# Designing a minibinder for a single-stranded DNA-binding protein

The target is the SSB domain of the single-stranded DNA-binding protein from Thermus aquaticus, which protects exposed DNA during replication and repair.

Target sequence: LNQVILMGNLTRDPDLRYTPQGTAVVRLGLAVNERRRGQEEERTHFLEVQAWRELAEWASELRKGDGLLVIGRLVNDSWTSSSGERRFQTRVEALRLERPT

The 94-residue starting binder: GAEVYELPLSIPGLSREKILDDLLKNRIAEVKLEKDGEVVPAKAVYLPRRDYVAFYVVEEASVKLTTPSGEVLEIRELGQVAKVSLSDVEAAVQ

Predicted structure:
């Protein structure tokens, strides 16, 4: 089982791109605020969200600051940098995106 | 170069009046970005919620677009999108 449910606000305007095959892909920065019981301060988590195809085109019309509900899964990307170091990044691959009511 | 292009829209084999009809009907149109006889093939995709048109190049190119409203947009890589309002596209094709 690999499922996440997140609600937050976009940290920037969506970054829509098209692959050489013509497939839409969008990258979203999402800020998720967490307030624990009895605490005055919030913690903010910054997450990368990626979506494809029609979902990407829909999300591309959002703006920085817009609220967003994300249902998706965690994906690890790994690669070797030009200096030979192993690099890792976790992102959320969106299965559903919705505006909160 | 980094020349500033006007937003010249063309679709092979179609009149300027039909570019908007094809884009709105099919959501995707092939277009040519042109300056001084130089042509860069591109695609336009209609994004209906806020009435934007996304332009992206389909060959390696660096293009600057100047909209009728005076906004300058830049495409520096394959697949990178410049978003132009539908009203600016309408003004550019008339």
């Amino acid at each position: 089982l690999n499922q996440v449910i997140l609600m937050g606000n976009l940290t920037r305007d969506p970054d829509l791109r098209y692959t050489p095959q013509g497939t839409a892909v969008v990258r979203l920065g999402l800020a998720v605020n967490e307030r624990r019981r009895g605490q005055e301060e919030e913690r903010t988590h910054f997450l990368e969200v990626q979506a494809w195809r029609e979902l990407a085109e829909w999300a591309s019309e959002l703006r920085k600051g817009d609220g967003l509900l994300v249902i998706g899964r965690l994906v690890n990307d790994s690669w070797t940098s030009s200096s030979g170091e192993r690099r890792f990044q976790t992102r959320v691959e969106a299965l559903r995106l919705e505006r909160p009511t | 170069g980094a020349e500033v292009y006007e937003l010249p829209l063309s679709i092979p084999g179609l009149s300027r009046e039909k570019i908007l009809d094809d884009l709105l009907k099919n959501r995707i149109a092939e277009v040519k970005l042109e300056k001084d006889g130089e042509v860069v093939p591109a695609k336009a995709v209609y994004l209906p919620r806020r009435d934007y048109v996304a332009f992206y190049v389909v060959e390696e190119a660096s293009v600057k677009l100047t909209t009728p409203s005076g906004e300058v947009l830049e495409i520096r890589e394959l697949g990178q999108v410049a978003k132009v309002s539908l009203s600016d596209v309408e003004a550019a094709v008339q």

The site on the target combines strand residues L16, R17 and Y18, a helix carrying E57, W58, S60 and E61, and the loop residue R63. All structures and outcomes here come from prediction, and none has been measured. Each trial mutates the best design so far, called the reference. Mutations are always in the binder, and they carry forward only when a trial becomes the new reference.

## The target helix and its neighboring strand

Trial 1 is R27→Y + R50→H + K83→S. Binder R27 forms a salt bridge with target E57, R50 hydrogen-bonds with target E61 and lies against target R63, and K83 bonds to the backbone of target S60. Predicted affinity is far lower. No reliable pose emerges, plausibly because several polar links to the helix are disturbed at once.

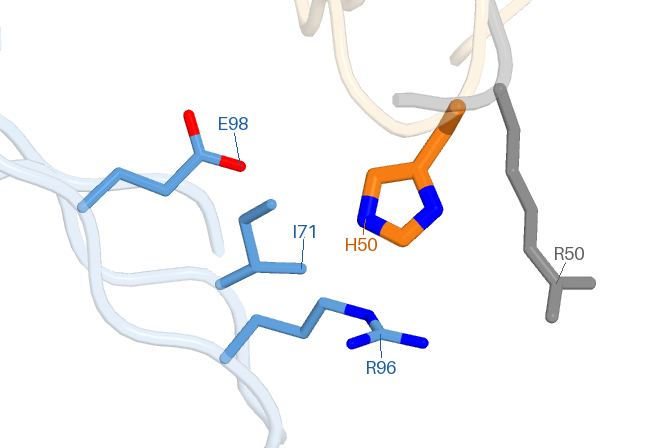
R50→H near target I71, R96 and E98, with the old binder overlaid on the new pose, the old side chain gray, the new one orange and target residues blue. Only one of the repeated predictions is pictured each time, with dashes for its possible hydrogen bonds; a bond that most other predictions lack is treated as absent in the text.

Trial 2 is L47→K + G79→Y. The strand residue L47 rests on target E57 and E61, while G79, in a loop, makes a backbone-to-backbone hydrogen bond with target Y18. The design ranks far lower, and its placement is uncertain. Lysine may pack less well than leucine, or the loop may need glycine's flexibility.

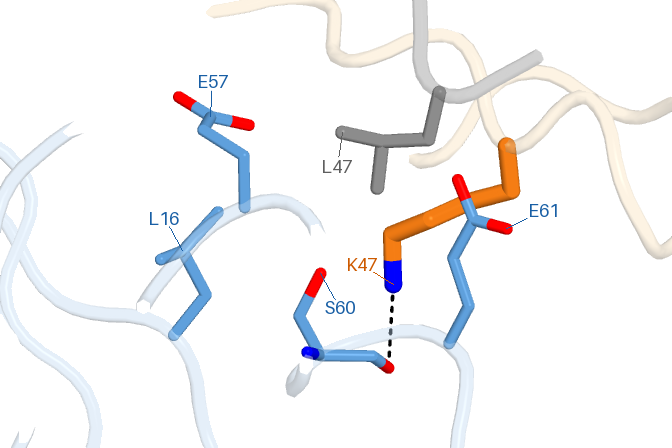
L47→K with target L16, E57, S60 and E61.

Trial 3, E6→N + I28→R, changes a loop residue and a first-strand residue, neither in steady contact with the target. It ranks higher and becomes the reference. N6 still makes no lasting contact, but R28 forms a salt bridge with target E57. That charge pairing is the likely reason, although the mutations are not tested separately.

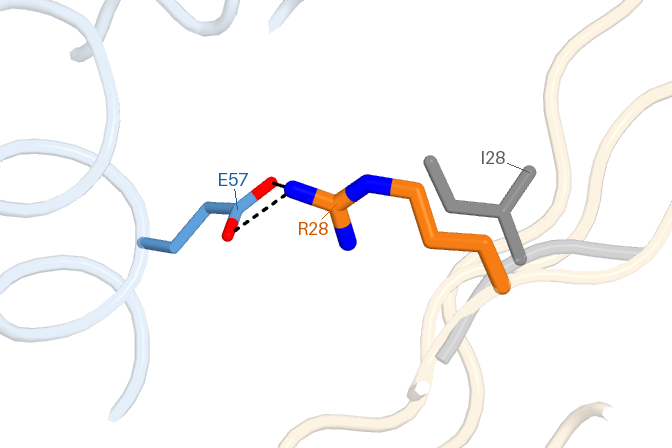
I28→R with target E57.

Trial 4 is R28→H + V45→Y + R49→Y. R28 pairs with target E57, and the strand residue V45 sits against target Y18. R49, in a loop, leans on target W58 and E61, bonding to E61 through its own backbone. Predicted affinity is much lower, with no dependable pose. Histidine, short and mostly neutral, is a poor salt-bridge partner, but any of these mutations could be responsible.

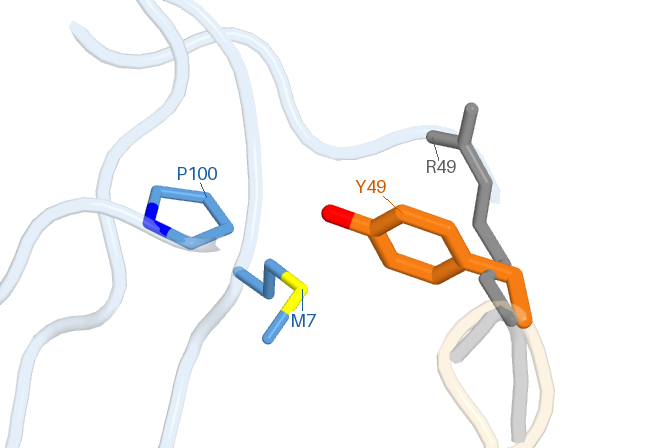
R49→Y near target M7 and P100, with the old binder overlaid on the new pose.

Trial 5 is R49→M + R50→L + A54→L. Both arginines hydrogen-bond with target E61, and A54 grazes target L16. The result ranks far lower. M49 only brushes target W58, L50 rests on target E61 without the hydrogen bonds, and L54 meets target Y18. Binder R28 gains a bond to the backbone of target G22, while binder L47 and V81 lose their packing on target E61 and L16, respectively. The binder appears to have shifted into a poorer fit.

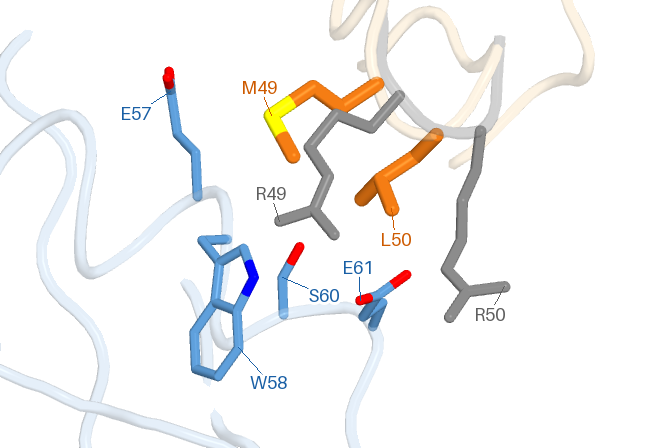
R50→L + R49→M with target E57, W58, S60 and E61, the old binder overlaid on the new pose.

## The patch around target Y18 and the binder's periphery

Trial 6, L9→D + S10→Q + P41→D, alters two loop positions and a strand position that have no steady target contact. Predicted affinity is far lower, and the binder cannot be placed with confidence. Interface contacts do not explain this; the aspartates may disturb the binder's own fold.

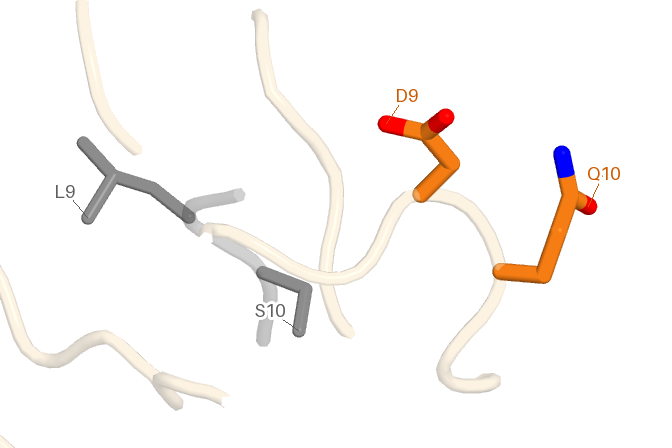
L9→D + S10→Q, with the old binder overlaid on the new pose and no target residue close enough to draw.

Trial 7 makes the loop mutations L78→R + V81→F. L78 skims target P20, and V81 nestles against target L16 and Y18. This variant ranks far lower and has no trustworthy pose. An aromatic ring may be too large for valine's place, though the arginine could also contribute.

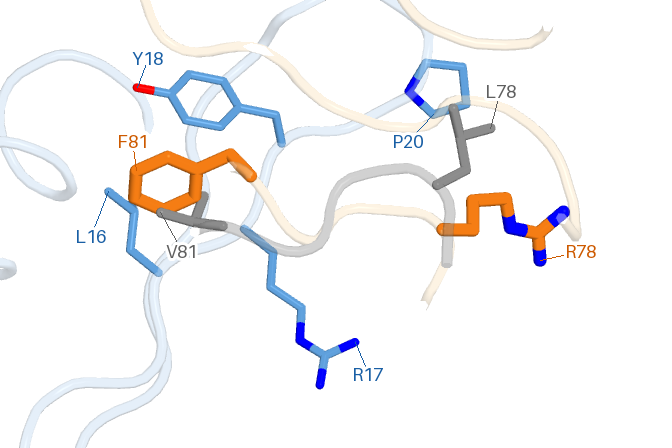
V81→F + L78→R with target L16, R17, Y18 and P20.

Trial 8 is V45→Y + Y52→W + G79→Y. V45 and G79 both engage target Y18, while Y52 lightly touches target R63. Predicted affinity is much lower, and the binding geometry is unresolved. Extra rings might crowd target Y18, but no single mutation can be blamed.

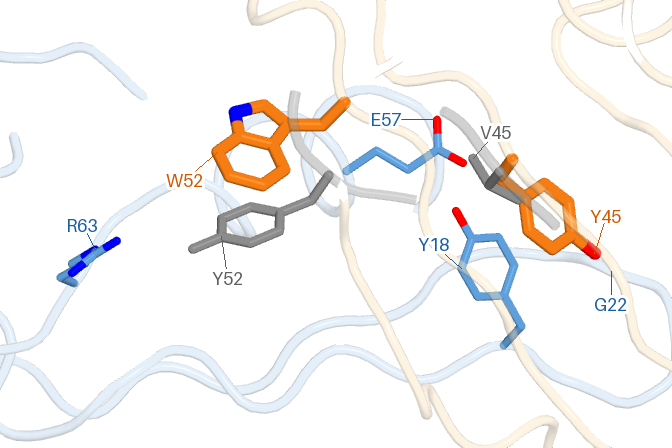
V45→Y + Y52→W with target Y18, G22, E57 and R63.

Trial 9, V45→M + V81→W, enlarges both valines that lie against target Y18. It ranks far lower, without a reliable pose. Both replacements are hydrophobic, which suggests that this patch depends on shape as well as nonpolar character.

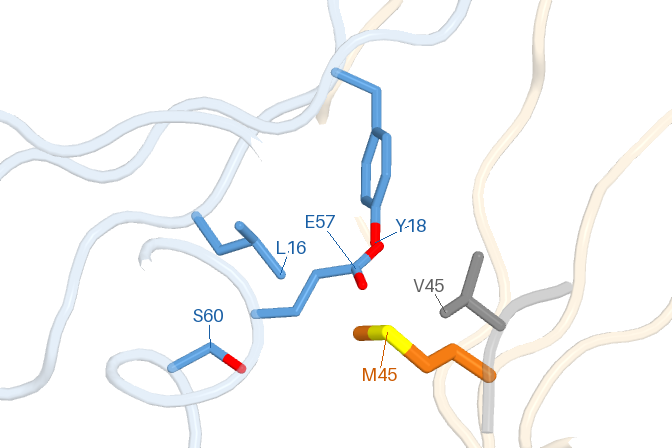
V45→M with target L16, Y18, E57 and S60.

Trial 10 is P48→R + G79→E. The loop residue P48 just reaches target E61, and G79 bonds to the backbone of target Y18. Predicted affinity is far lower, and no convincing complex forms. Glutamate now joins tyrosine in accompanying a large loss at position 79, hinting that glycine itself matters.

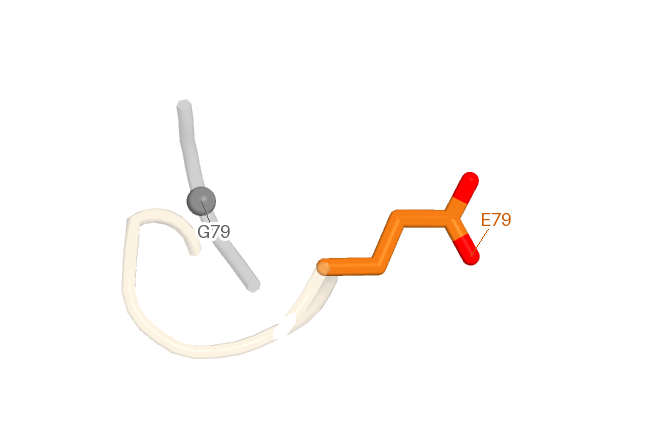
G79→E, with the old binder overlaid on the new pose and no target residue in drawing range.

## Target R63 and the binder's sheet

Trial 11 is E38→K + Y52→R + V58→T. Of the old residues, only Y52, on the third strand, has even a faint contact, with target R63. The design ranks slightly higher and becomes the reference. None of the new side chains contacts the target steadily, so direct contacts leave this small gain unexplained.

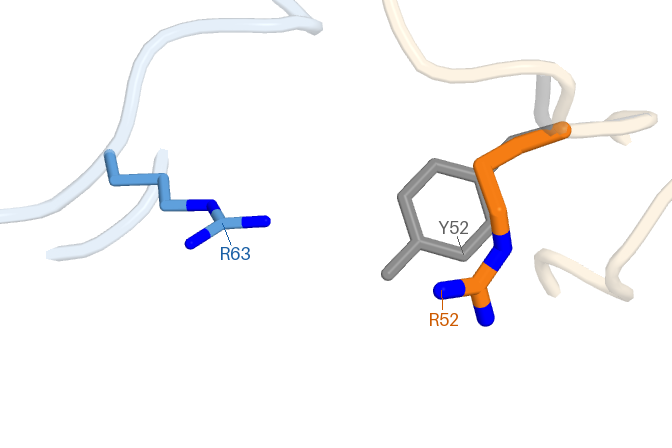
Y52→R with target R63.

Trial 12 is V45→S + R50→W + K83→S. V45 touches target Y18, R50 engages target E61 and R63, and K83 bonds to the backbone of target S60. Predicted affinity is much lower, with the pose left uncertain. Serine offers less packing surface than valine and less reach than lysine, so both halves of the site may suffer.

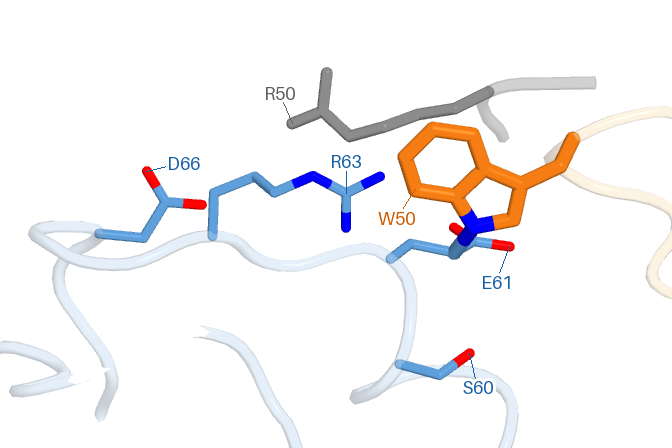
R50→W with target S60, E61, R63 and D66.

Trial 13, Y46→R + V63→L + S85→P, changes strand residues with no lasting target contact. It ranks far lower and yields no dependable pose. The contacts offer no explanation, but proline lacks the backbone NH used in strand pairing and could disrupt the binder's sheet.

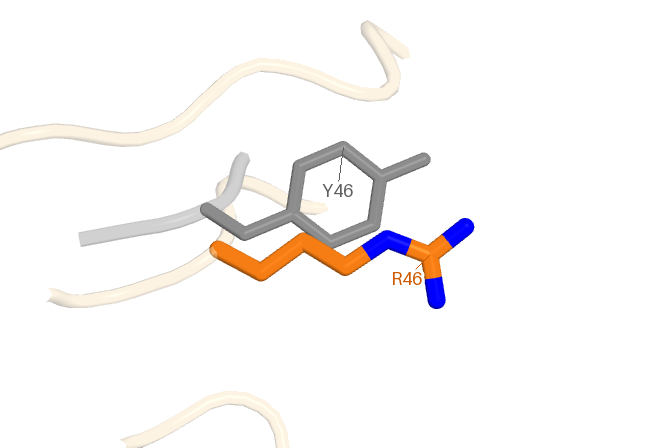
Y46→R, with no target residue close enough to draw.

Trial 14 is L47→K + G79→I. L47 lies across target E57 and E61, and G79 pairs with the backbone of target Y18. Predicted affinity is far lower, and the binder has no clear placement. Branched isoleucine may restrict the loop, but as in trial 2, its effect cannot be separated from the lysine's.

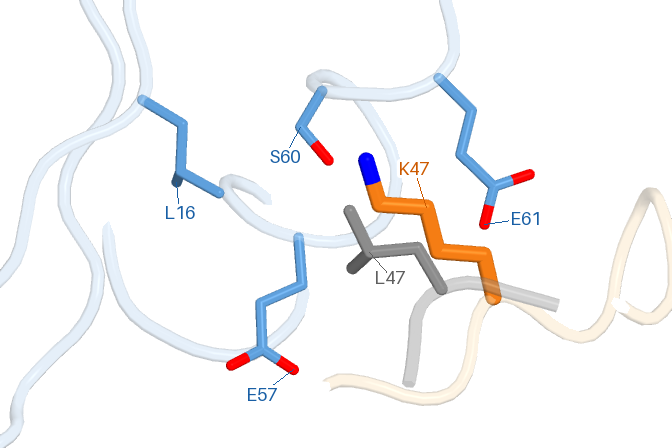
L47→K among target L16, E57, S60 and E61.

Trial 15 is R50→E + V81→F. R50 bonds with target E61 while sitting near the like charge of target R63, and V81 contacts target L16 and Y18. The variant ranks far lower, with no reliable pose. Any relief of repulsion from target R63 may be outweighed by the nearby acidic target residues E61 and D66, or by phenylalanine's bulk.

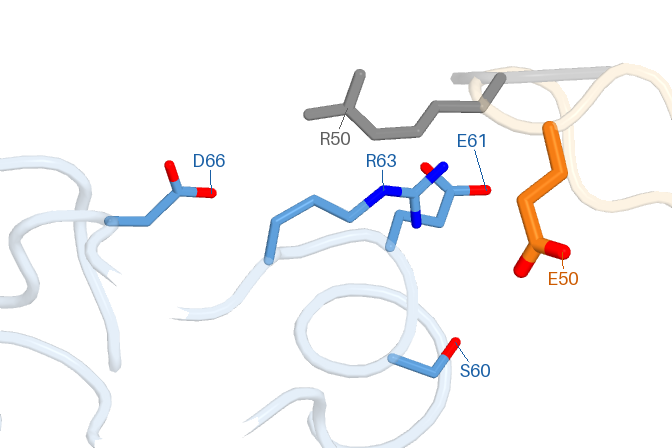
R50→E with target S60, E61, R63 and D66.

## The binder loops facing target E61 and P20

Trial 16 is R49→G + A92→L. R49 rests on target E61 and bonds to it through the backbone, close to the positive target R99. A92, in a helix, has no steady contact. Predicted affinity is about unchanged, so the reference stays. Neither new residue holds a target contact, and binder R50 loses the bond from its backbone to target E61. However, binder R50, R52 and K83 gain salt bridges to that glutamate, which may compensate.

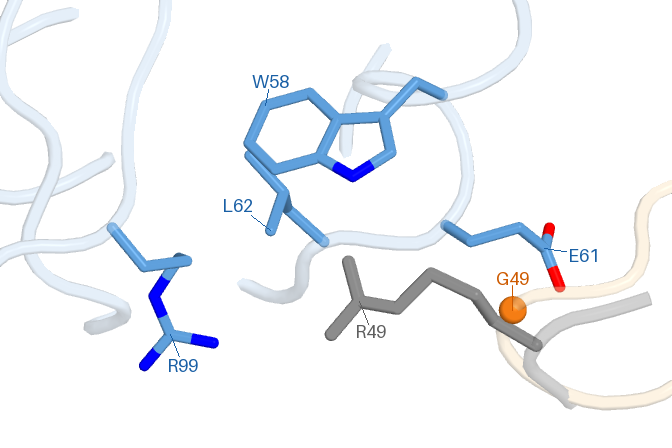
R49→G with target W58, E61, L62 and R99.

Trial 17, R28→E + R49→P, replaces the arginines contacting target E57 and E61, respectively. It ranks about the same and is not carried forward. E28 loses the salt bridge, but binder R27 takes it over, and P49 still lies against target E61. Binder R50 trades its hydrogen bonds and its packing on target R63 for a salt bridge to target E61, which binder R52 now touches too. Neighboring basic residues seem able to cover for one another.

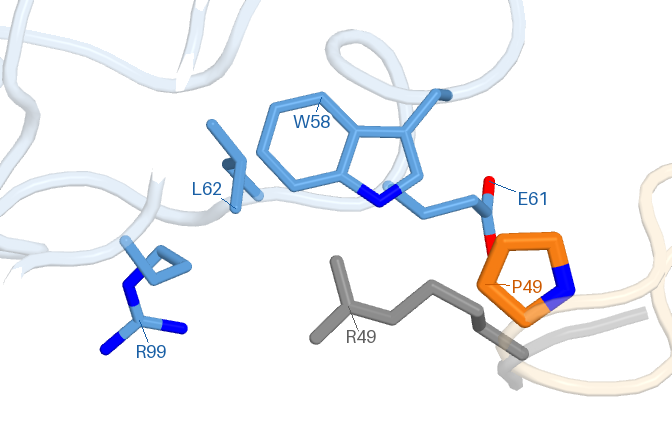
R49→P with target W58, E61, L62 and R99.

Trial 18 is S10→E + V63→L + L78→P. S10 and V63 have no steady target contact, and L78 brushes target P20. Predicted affinity is slightly higher, making this the reference. The new residues make no lasting contacts, but binder R27 joins R28 in pairing with target E57, a possible indirect source of the gain. The result also suggests that V63→L was not the main problem in trial 13.

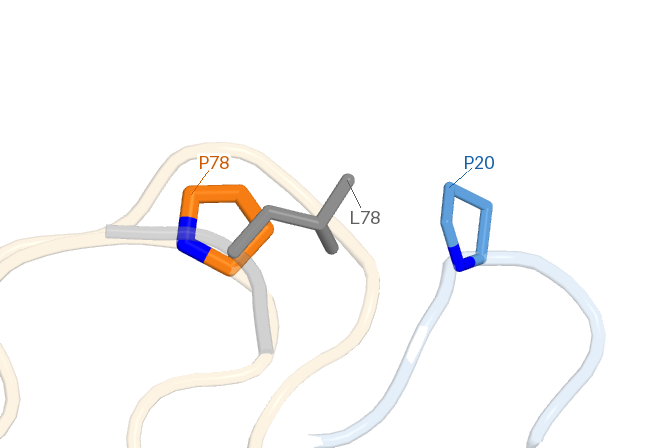
L78→P with target P20.

Trial 19 is V45→R + R50→A. V45 sits on target Y18, and R50 engages target E61 and R63. The design ranks slightly lower, so the reference stands. R45 keeps contact with target Y18, and A50 rests on target E61 without hydrogen bonds. Binder V81 gains contact with target R17, and binder K83 with target S60 and E61. Meanwhile, binder R27 and R28 lose their bridges to target E57, and binder L47 leaves target E61. The new contacts probably offset much of the loss.

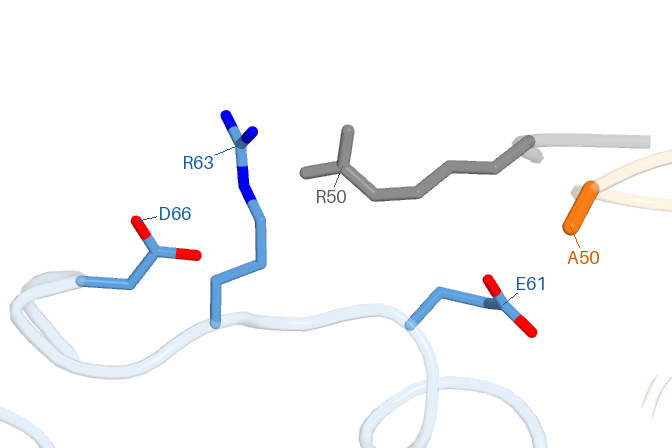
R50→A with target E61, R63 and D66.

## The whole interface

The best design comes from trial 18 and carries E6→N + S10→E + I28→R + E38→K + Y52→R + V58→T + V63→L + L78→P. It ranks far higher than the start, and its interface is predicted with moderate confidence.

Final sequence: GAEVYNLPLEIPGLSREKILDDLLKNRRAEVKLEKDGKVVPAKAVYLPRRDRVAFYVTEEASLKLTTPSGEVLEIREPGQVAKVSLSDVEAAVQ

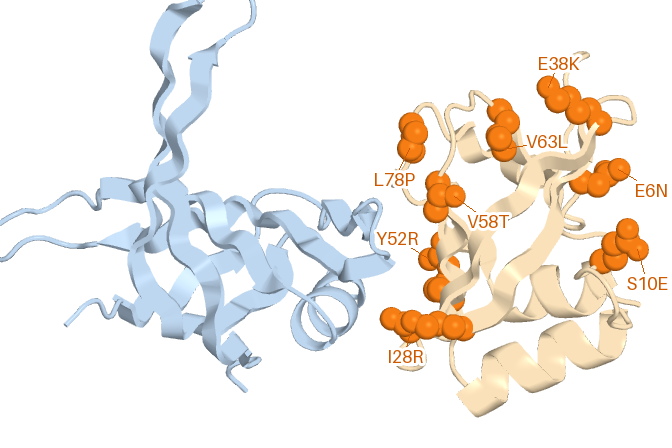
The final complex, with the target pale blue, the binder pale orange and side chains that differ from the start as orange spheres.

At the target strand, the predictions favor keeping binder V45, Y56 and V81 around target Y18, with G79 bonding to its backbone and binder E77 pairing with target R17. Position 81 appears to suit a compact hydrophobic side chain, and position 79 glycine. Position 45 has no simple size limit, since a variant with arginine there ranks only slightly lower.

At the target helix, the predictions favor positive charge around a hydrophobic contact. Binder R27 and R28 pair with target E57, L47 lies across target E57 and E61, R50 hydrogen-bonds with target E61, and K83 reaches the backbone of target S60. This side looks more adaptable, as binder R28 and R49 can be replaced at little predicted cost when their neighbors take over.

The predictions argue against replacing binder G79, placing aromatic rings at 45 or 81, putting lysine at 47 and shortening K83 to serine. They also suggest caution with mutations that could upset the fold, such as proline in a strand. Each of these warnings is an inference from mutations made in combination.